# Side-chain edits in a minibinder against a Xanthomonadales HPt domain

A histidine projecting from a helix, one turn away from a glycine, was the landmark of this binding site. The target was an HPt domain-containing protein from Xanthomonadales, and the binder was a 67-residue design that faced it with two helices.

Target sequence: MDKLEELRLRYLHSLPQKAADVRAQLQRLQQQPDERALLVELHQQVHRLSGSAPAYGFDAIGALARPIDQRLSEWLRNDDPEIRTAAAVLVATLSGPVDALAEALASAADSPPG

Starting binder: SEQEADNKELIRLFKAFKGNVDFDLKKYKESGNPYHKDAAEEYGVPFLEAAEIVKETMGIDKVIELL

The two are predicted to dock like this:
Amino acid sequence: MDKLEELRLRYLHSLPQKAADVRAQLQRLQQQPDERALLVELHQQVHRLSGSAPAYGFDAIGALARPIDQRLSEWLRNDDPEIRTAAAVLVATLSGPVDALAEALASAADSPPG
Amino acid sequence: SEQEADNKELIRLFKAFKGNVDFDLKKYKESGNPYHKDAAEEYGVPFLEAAEIVKETMGIDKVIELL
């Protein structure tokens, strides 16, 4: 099926740029962890991956994206500074998982599913 | 049958992106948060492409059934 394979290949070929985008966003956040707009943007990138990656058969990417998506969603919903983790602590906590997600995105282009 | 396997995978892909669109549109309606609308629009592209392939391969009645 040429058109189905075209869809999959287009997504596959987009993954190196998605890896670069996620890495760049993490770097911005590490420099400005209190900037809420940067956290919203990271959340948006990760949320989109949590849905699209498993749909295209990249289950490992989906599994890495989902906990990050959930953690960011929970943090962004809660504005109480006495209960909510400080933004810098959140970014430090997420740096490892986000790096792992970016590595999985970059690596998937070399070893597609199936 | 190779055609049956292809059709099953196409239906799975259609349903996955339809589900993604439906989820984020629901969240957008509940919260007003534009990032849910933006996500639904992004999923909408492959959803519509999958729908066109279902129509071409299995007919419009199949698309209607899956909606």

Each mutant was made from the running best, initially the starting binder, and compared with it. All structures and effects described here were model predictions, untested by experiment.

## R12L

Binder R12, on helix 1, hydrogen-bonded to the backbone of target A55 while lying near the like charge of target R8. With leucine in its place, predicted affinity was lower. No reliable pose emerged, but losing the hydrogen bond may have outweighed any relief from repulsion.

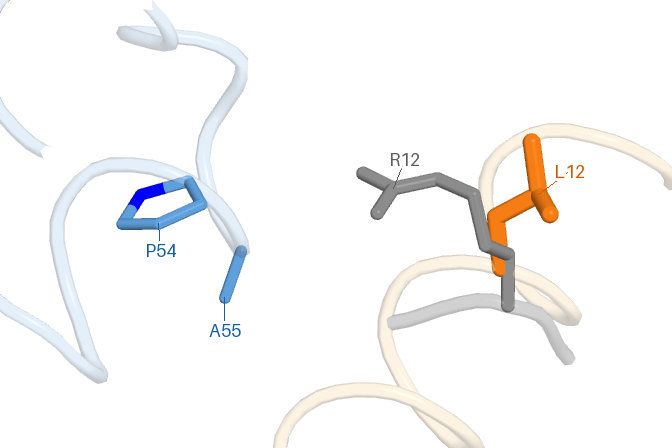
R12L beside target P54 and A55, with the old side chain in gray, the new one in orange and target residues in blue. Here and below, any dashes link polar atoms that lie close in one sampled model; a bond that most other predictions lack is treated as absent in the text.

## L13V

Binder L13 rested against target A55 and Y56. Shortening it to valine had a positive predicted effect, and this mutant became the running best. V13 contacted target L4 instead, suggesting that a smaller hydrophobic group fitted this space more comfortably.

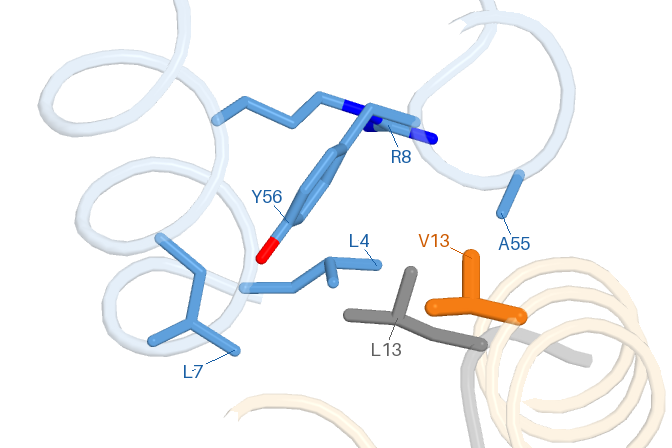
L13V among target L4, L7, R8, A55 and Y56.

## A16L/F23N

On helix 1, A16 lay against target A55, whereas F23 had no consistent target partner. The pair of edits was predicted to destabilize the complex greatly, and the binder could not be placed with confidence. Leucine may have crowded A55, although an effect of F23N on the binder's fold was also possible.

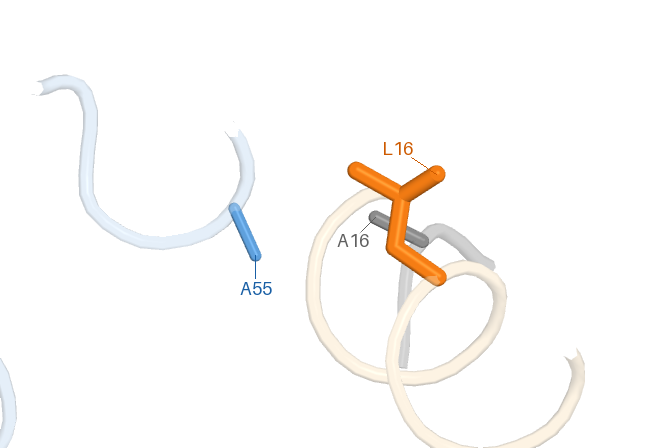
A16L next to target A55.

## Y35K/E42Y

On helix 2, Y35 hydrogen-bonded to target H43 and leaned on H43, Q44 and H47, while binder E42 formed a salt bridge with target R48. Predicted affinity was much lower after both were replaced, and the pose was uncertain. Losing either the aromatic surface or the charge pair could have been responsible.

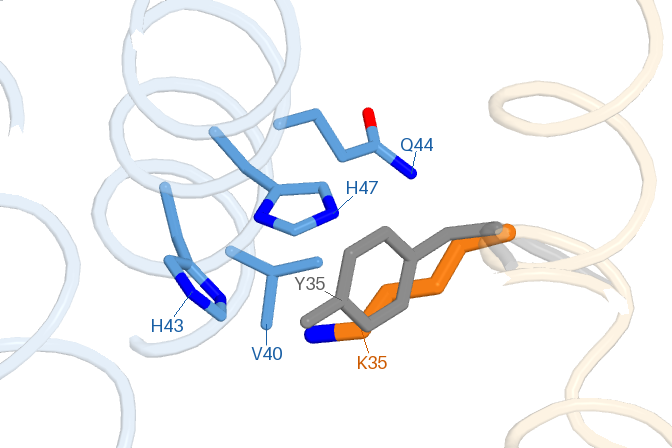
Y35K laid onto the earlier design's pose, with target V40, H43, Q44 and H47.

## D24L

Binder D24 sat against target H47 and shared a hydrogen bond with it. The predicted effect of leucine was strongly negative. There was no dependable structure to inspect, but a hydrocarbon side chain would presumably have left the histidine without its polar partner.

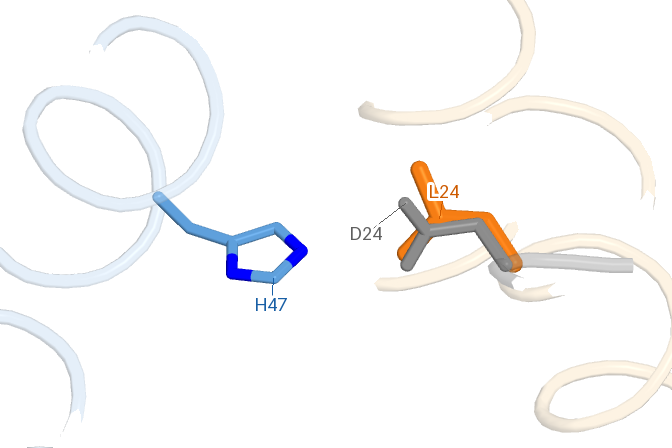
D24L beside target H47.

## P46S

Binder P46, within helix 2, only grazed target Y56. Serine was predicted to stabilize the complex substantially, and it joined V13 in the running best. S46 hydrogen-bonded to Y56, and binder Y43 gained a hydrogen bond to the backbone of target G51. Because proline lacks the backbone NH that helices use, part of the benefit may have come simply from removing it.

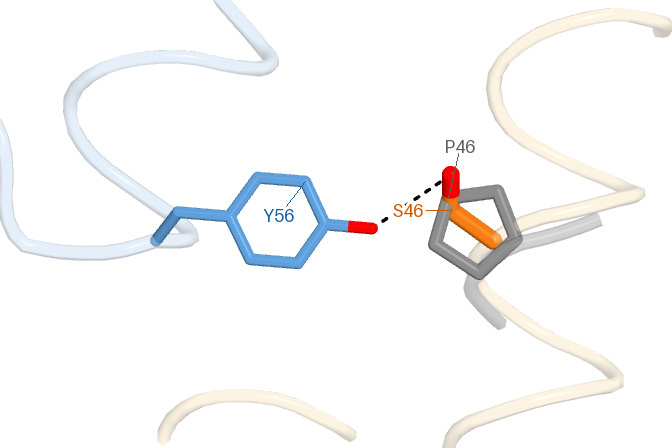
P46S beside target Y56.

## R12T

In the new running best, R12 hydrogen-bonded to the backbone of target P54 and A55, still close to target R8. Threonine gave much lower predicted affinity. T12 kept no stable contact, and the bond from binder S46 to target Y56 disappeared, although binder E9 now touched target L4. Threonine was probably too short to reach the target backbone.

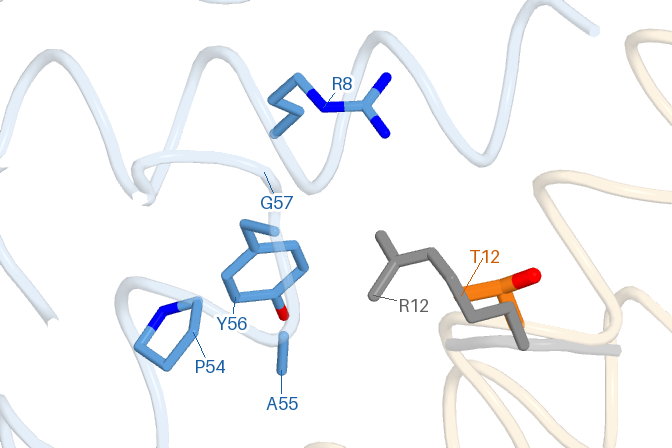
R12T with target R8, P54, A55, Y56 and G57.

## D24T

This edit exchanged binder D24, the hydrogen-bond partner of target H47, for a neutral polar residue. The predicted effect was large and negative. T24 scarcely reached H47, and binder Y43 lost its bond to target G51, while binder E56 gained packing against target K3. Polarity alone seemed insufficient without aspartate's reach or charge.

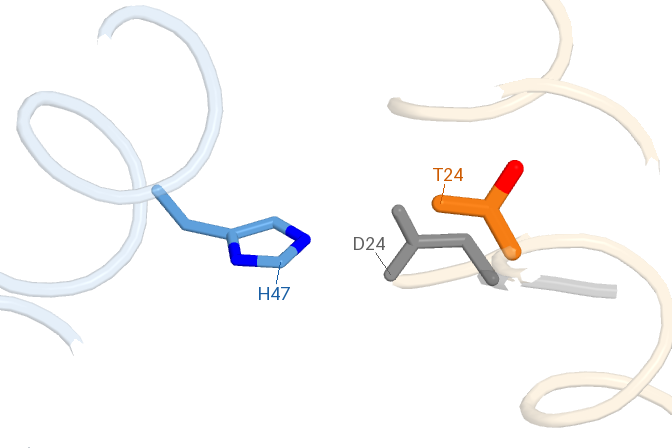
D24T next to target H47.

## A39K

Binder A39 made only glancing contact with target H47 and R48. Lysine there was predicted to destabilize the complex severely, and no convincing pose was found. A long, positive side chain may have been both cramped and repelled by R48.

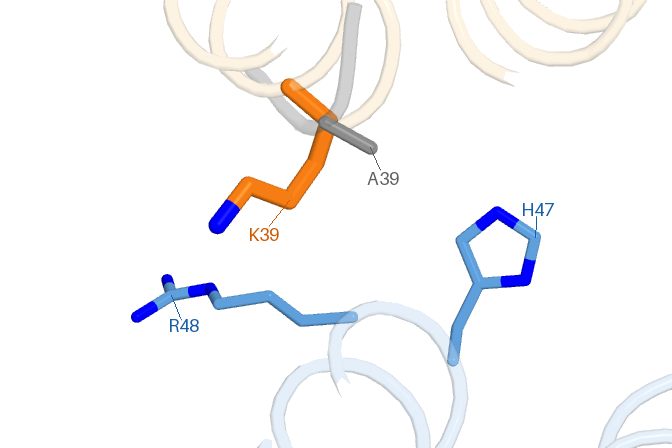
A39K near target H47 and R48.

## E49A

Binder E49 lay against target L7 and formed a salt bridge with target R10. Predicted affinity was lower with alanine. A49 still touched L7, which pointed to the missing charge pair as the likely cost.

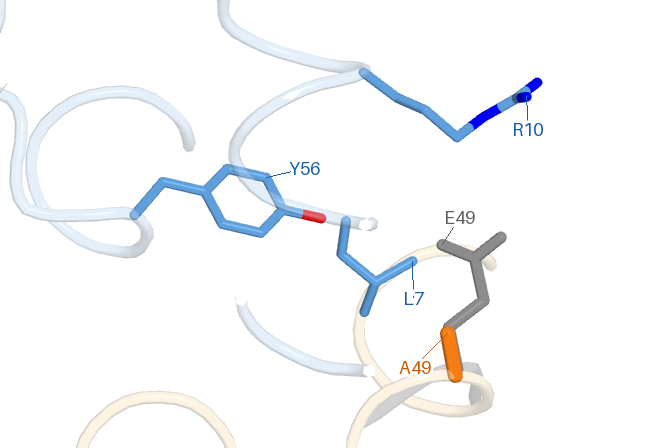
E49A with target L7, R10 and Y56.

## Y43N/E56M

Binder Y43 covered target R48, G51 and S52 and hydrogen-bonded to the backbone of H47, R48 and G51. Binder E56 paired with the charge of target K3. Together, the edits had a strongly negative predicted effect and left the binding geometry unresolved. Loss of the ring, the salt bridge or both may have been the cause.

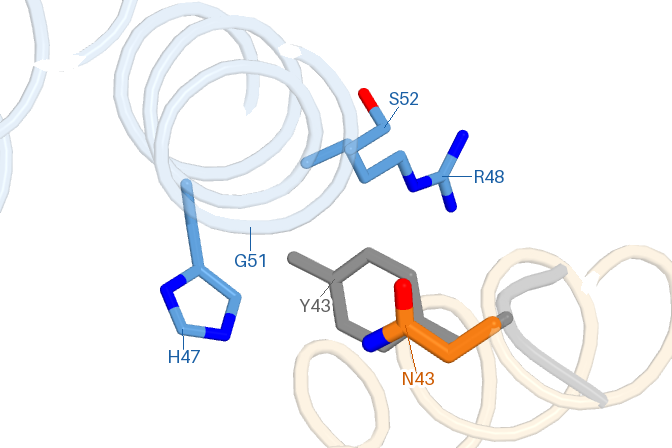
Y43N laid onto the earlier design's pose, with target H47, R48, G51 and S52.

## Y43S

Here binder Y43, which spanned the target helix from H47 to S52, was replaced on its own. Serine was predicted to destabilize the complex. S43 hydrogen-bonded to target R48, and the pose shifted: binder D6 and E9 took over from V13 against target L4, and binder R12 lost its bond to target P54. A small polar group apparently could not replace the ring's broad surface.

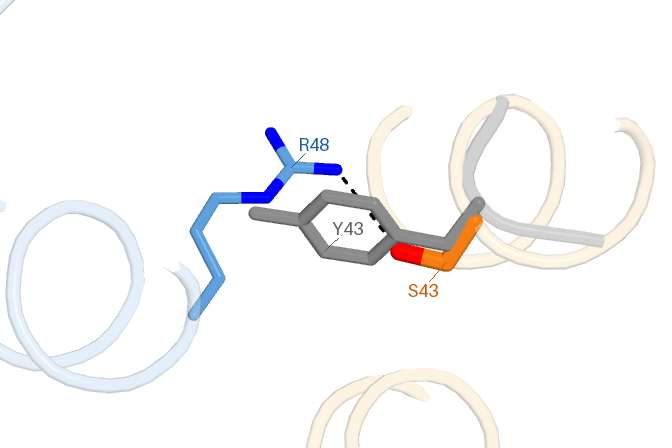
Y43S beside target R48, with the old binder laid onto the new pose.

## E9H/F17Y

Binder E9 formed a salt bridge with target R8, and binder F17 nestled among target S52, A55 and Y56. The double mutant had far lower predicted affinity and no trustworthy pose. Histidine probably gave up the charge pair, and the added hydroxyl may have fitted poorly, but these contributions could not be separated.

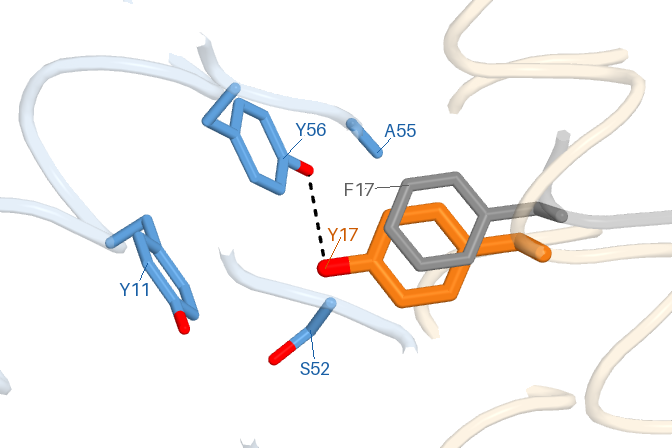
F17Y among target Y11, S52, A55 and Y56.

## A16V

Binder A16, in contact with target A55, was enlarged to valine. The predicted effect was strongly negative. V16 still met A55, but binder R12 and S46 lost their bonds to target P54 and Y56, respectively, and binder N20 lost its packing against target G51. The extra bulk likely wedged the surfaces apart, as leucine may have done earlier.

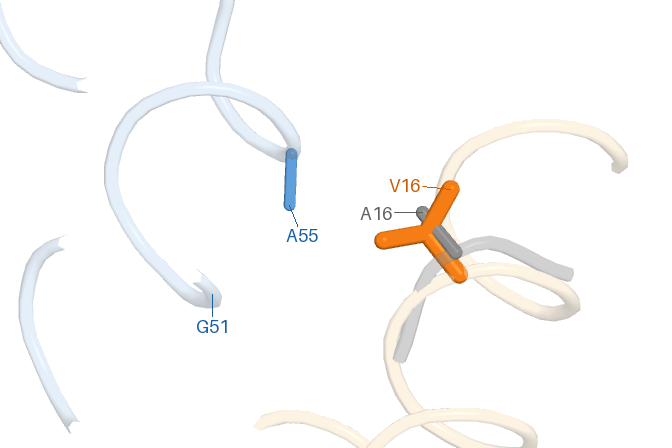
A16V beside target G51 and A55.

## F17V

Valine replaced the ring of binder F17, which had contacted target S52, A55 and Y56. Predicted affinity was much lower, and the mutant's placement was uncertain. Although hydrophobic, valine was probably too small to span that patch.

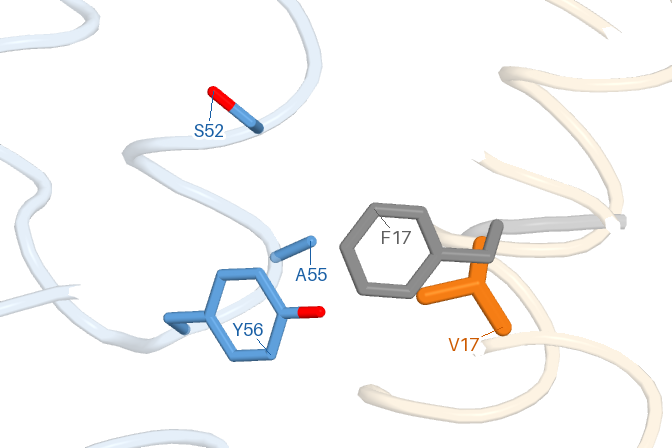
F17V with target S52, A55 and Y56.

## E9I/S46F

Binder E9 paired with target R8, and binder S46 hydrogen-bonded to target Y56. Making both hydrophobic was predicted to destabilize the complex greatly. In a shifted pose, I9 touched target L4, F46 lay against target R10 and Y11, and binder R12 lost its bond to target A55. The new packing apparently did not repay the lost polar contacts, though neither edit could be blamed alone.

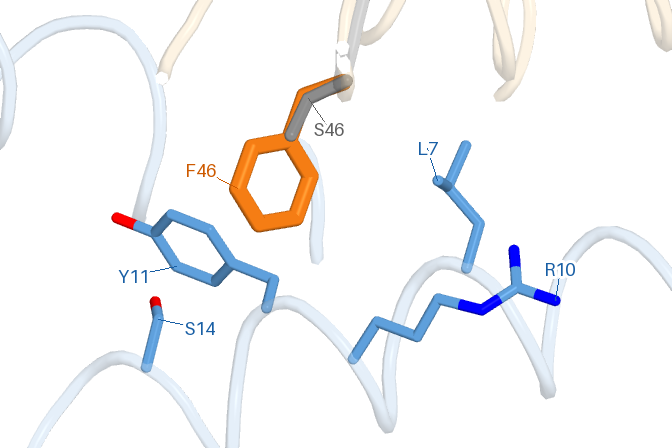
S46F with target L7, R10, Y11 and S14, the old binder laid onto the new pose.

## R12V/S46I

Binder R12 reached the backbone of target P54 and A55, while binder S46 bonded to target Y56. With branched hydrophobic residues at both positions, predicted affinity was far lower. No clear pose resulted. The earlier edits at position 12 suggested that losing arginine contributed, leaving the role of isoleucine unknown.

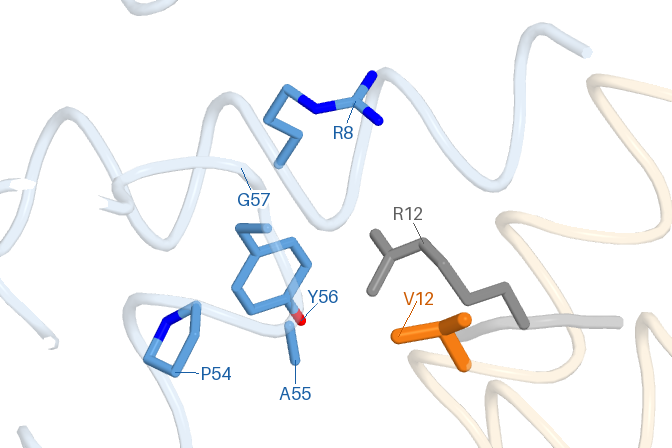
R12V near target R8, P54, A55, Y56 and G57.

## N20S

Binder N20 lay over target G51 and hydrogen-bonded to its backbone. Serine had a large negative predicted effect. S20 hardly met G51, and binder S46 lost its bond to target Y56. Glycine leaves the backbone accessible, but reaching it seemed to require asparagine's length.

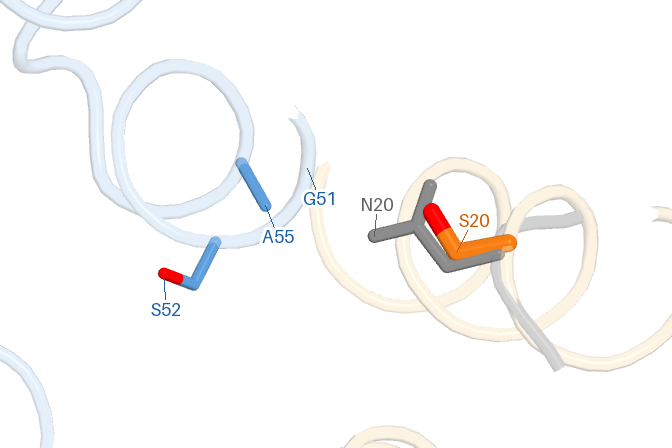
N20S beside target G51, S52 and A55.

## Y35F/Y43F

In the running best, Y35 rested on target H43 and Q44 without its original hydrogen bond, while binder Y43 bonded to the backbone of target H47, R48 and G51. Removing both hydroxyls was predicted to stabilize the complex greatly, and this mutant became the running best.

F35 contacted target H43, Q44 and H47, and F43 still covered target R48, G51 and S52. Binder L10 gained contact with target L4, while binder S46 lost its bond to target Y56. The rings may have supplied the useful packing, with phenylalanine being easier to bury than tyrosine, but neither edit was tested alone.

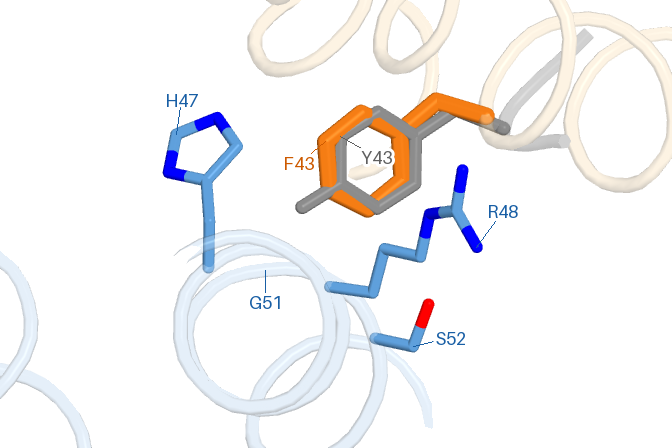
Y43F with target H47, R48, G51 and S52.

## The overall best design

The best design carried L13V/Y35F/Y43F/P46S. Its interface was modelled confidently, and its predicted affinity was much higher than that of the starting binder.

Final binder: SEQEADNKELIRVFKAFKGNVDFDLKKYKESGNPFHKDAAEEFGVSFLEAAEIVKETMGIDKVIELL

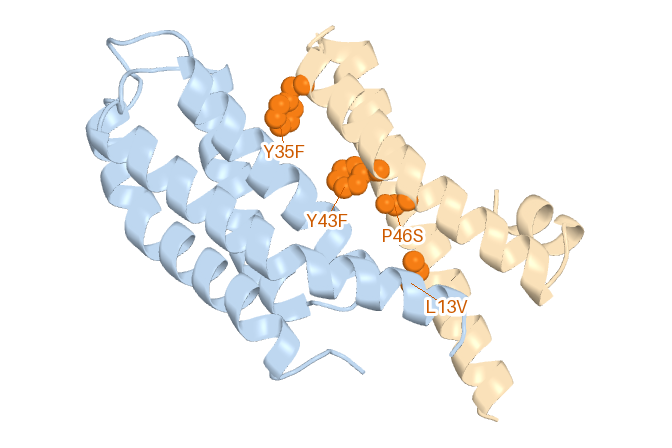
The final complex, with the target in pale blue, the binder in pale orange and the side chains changed by L13V/Y35F/Y43F/P46S as orange spheres.

## What this target wanted from a binder

The predictions favored aromatic rings along the target surface from H43 to Y56, with phenylalanine at binder positions 17, 35 and 43. They also favored polar side chains with enough reach: binder R12 for the backbone of target P54 and A55, N20 for the backbone of target G51, and D24 for target H47. Binder glutamates 9, 42, 49 and 56 matched target R8, R48, R10 and K3, respectively, although only E49 was edited in isolation.

Elsewhere on the binder, the predictions preferred small residues: valine at 13, alanine at 16 and 39, and serine in place of proline at 46, even though the best design lacked that serine's hydrogen bond. They argued against adding bulk at 16, placing lysine at 39, shrinking the rings at 17 and 43, or trading the polar groups at 12, 20 and 24 for shorter or nonpolar ones. Large hydrophobic residues at 46 also looked unfavorable, though they were seen only alongside other edits.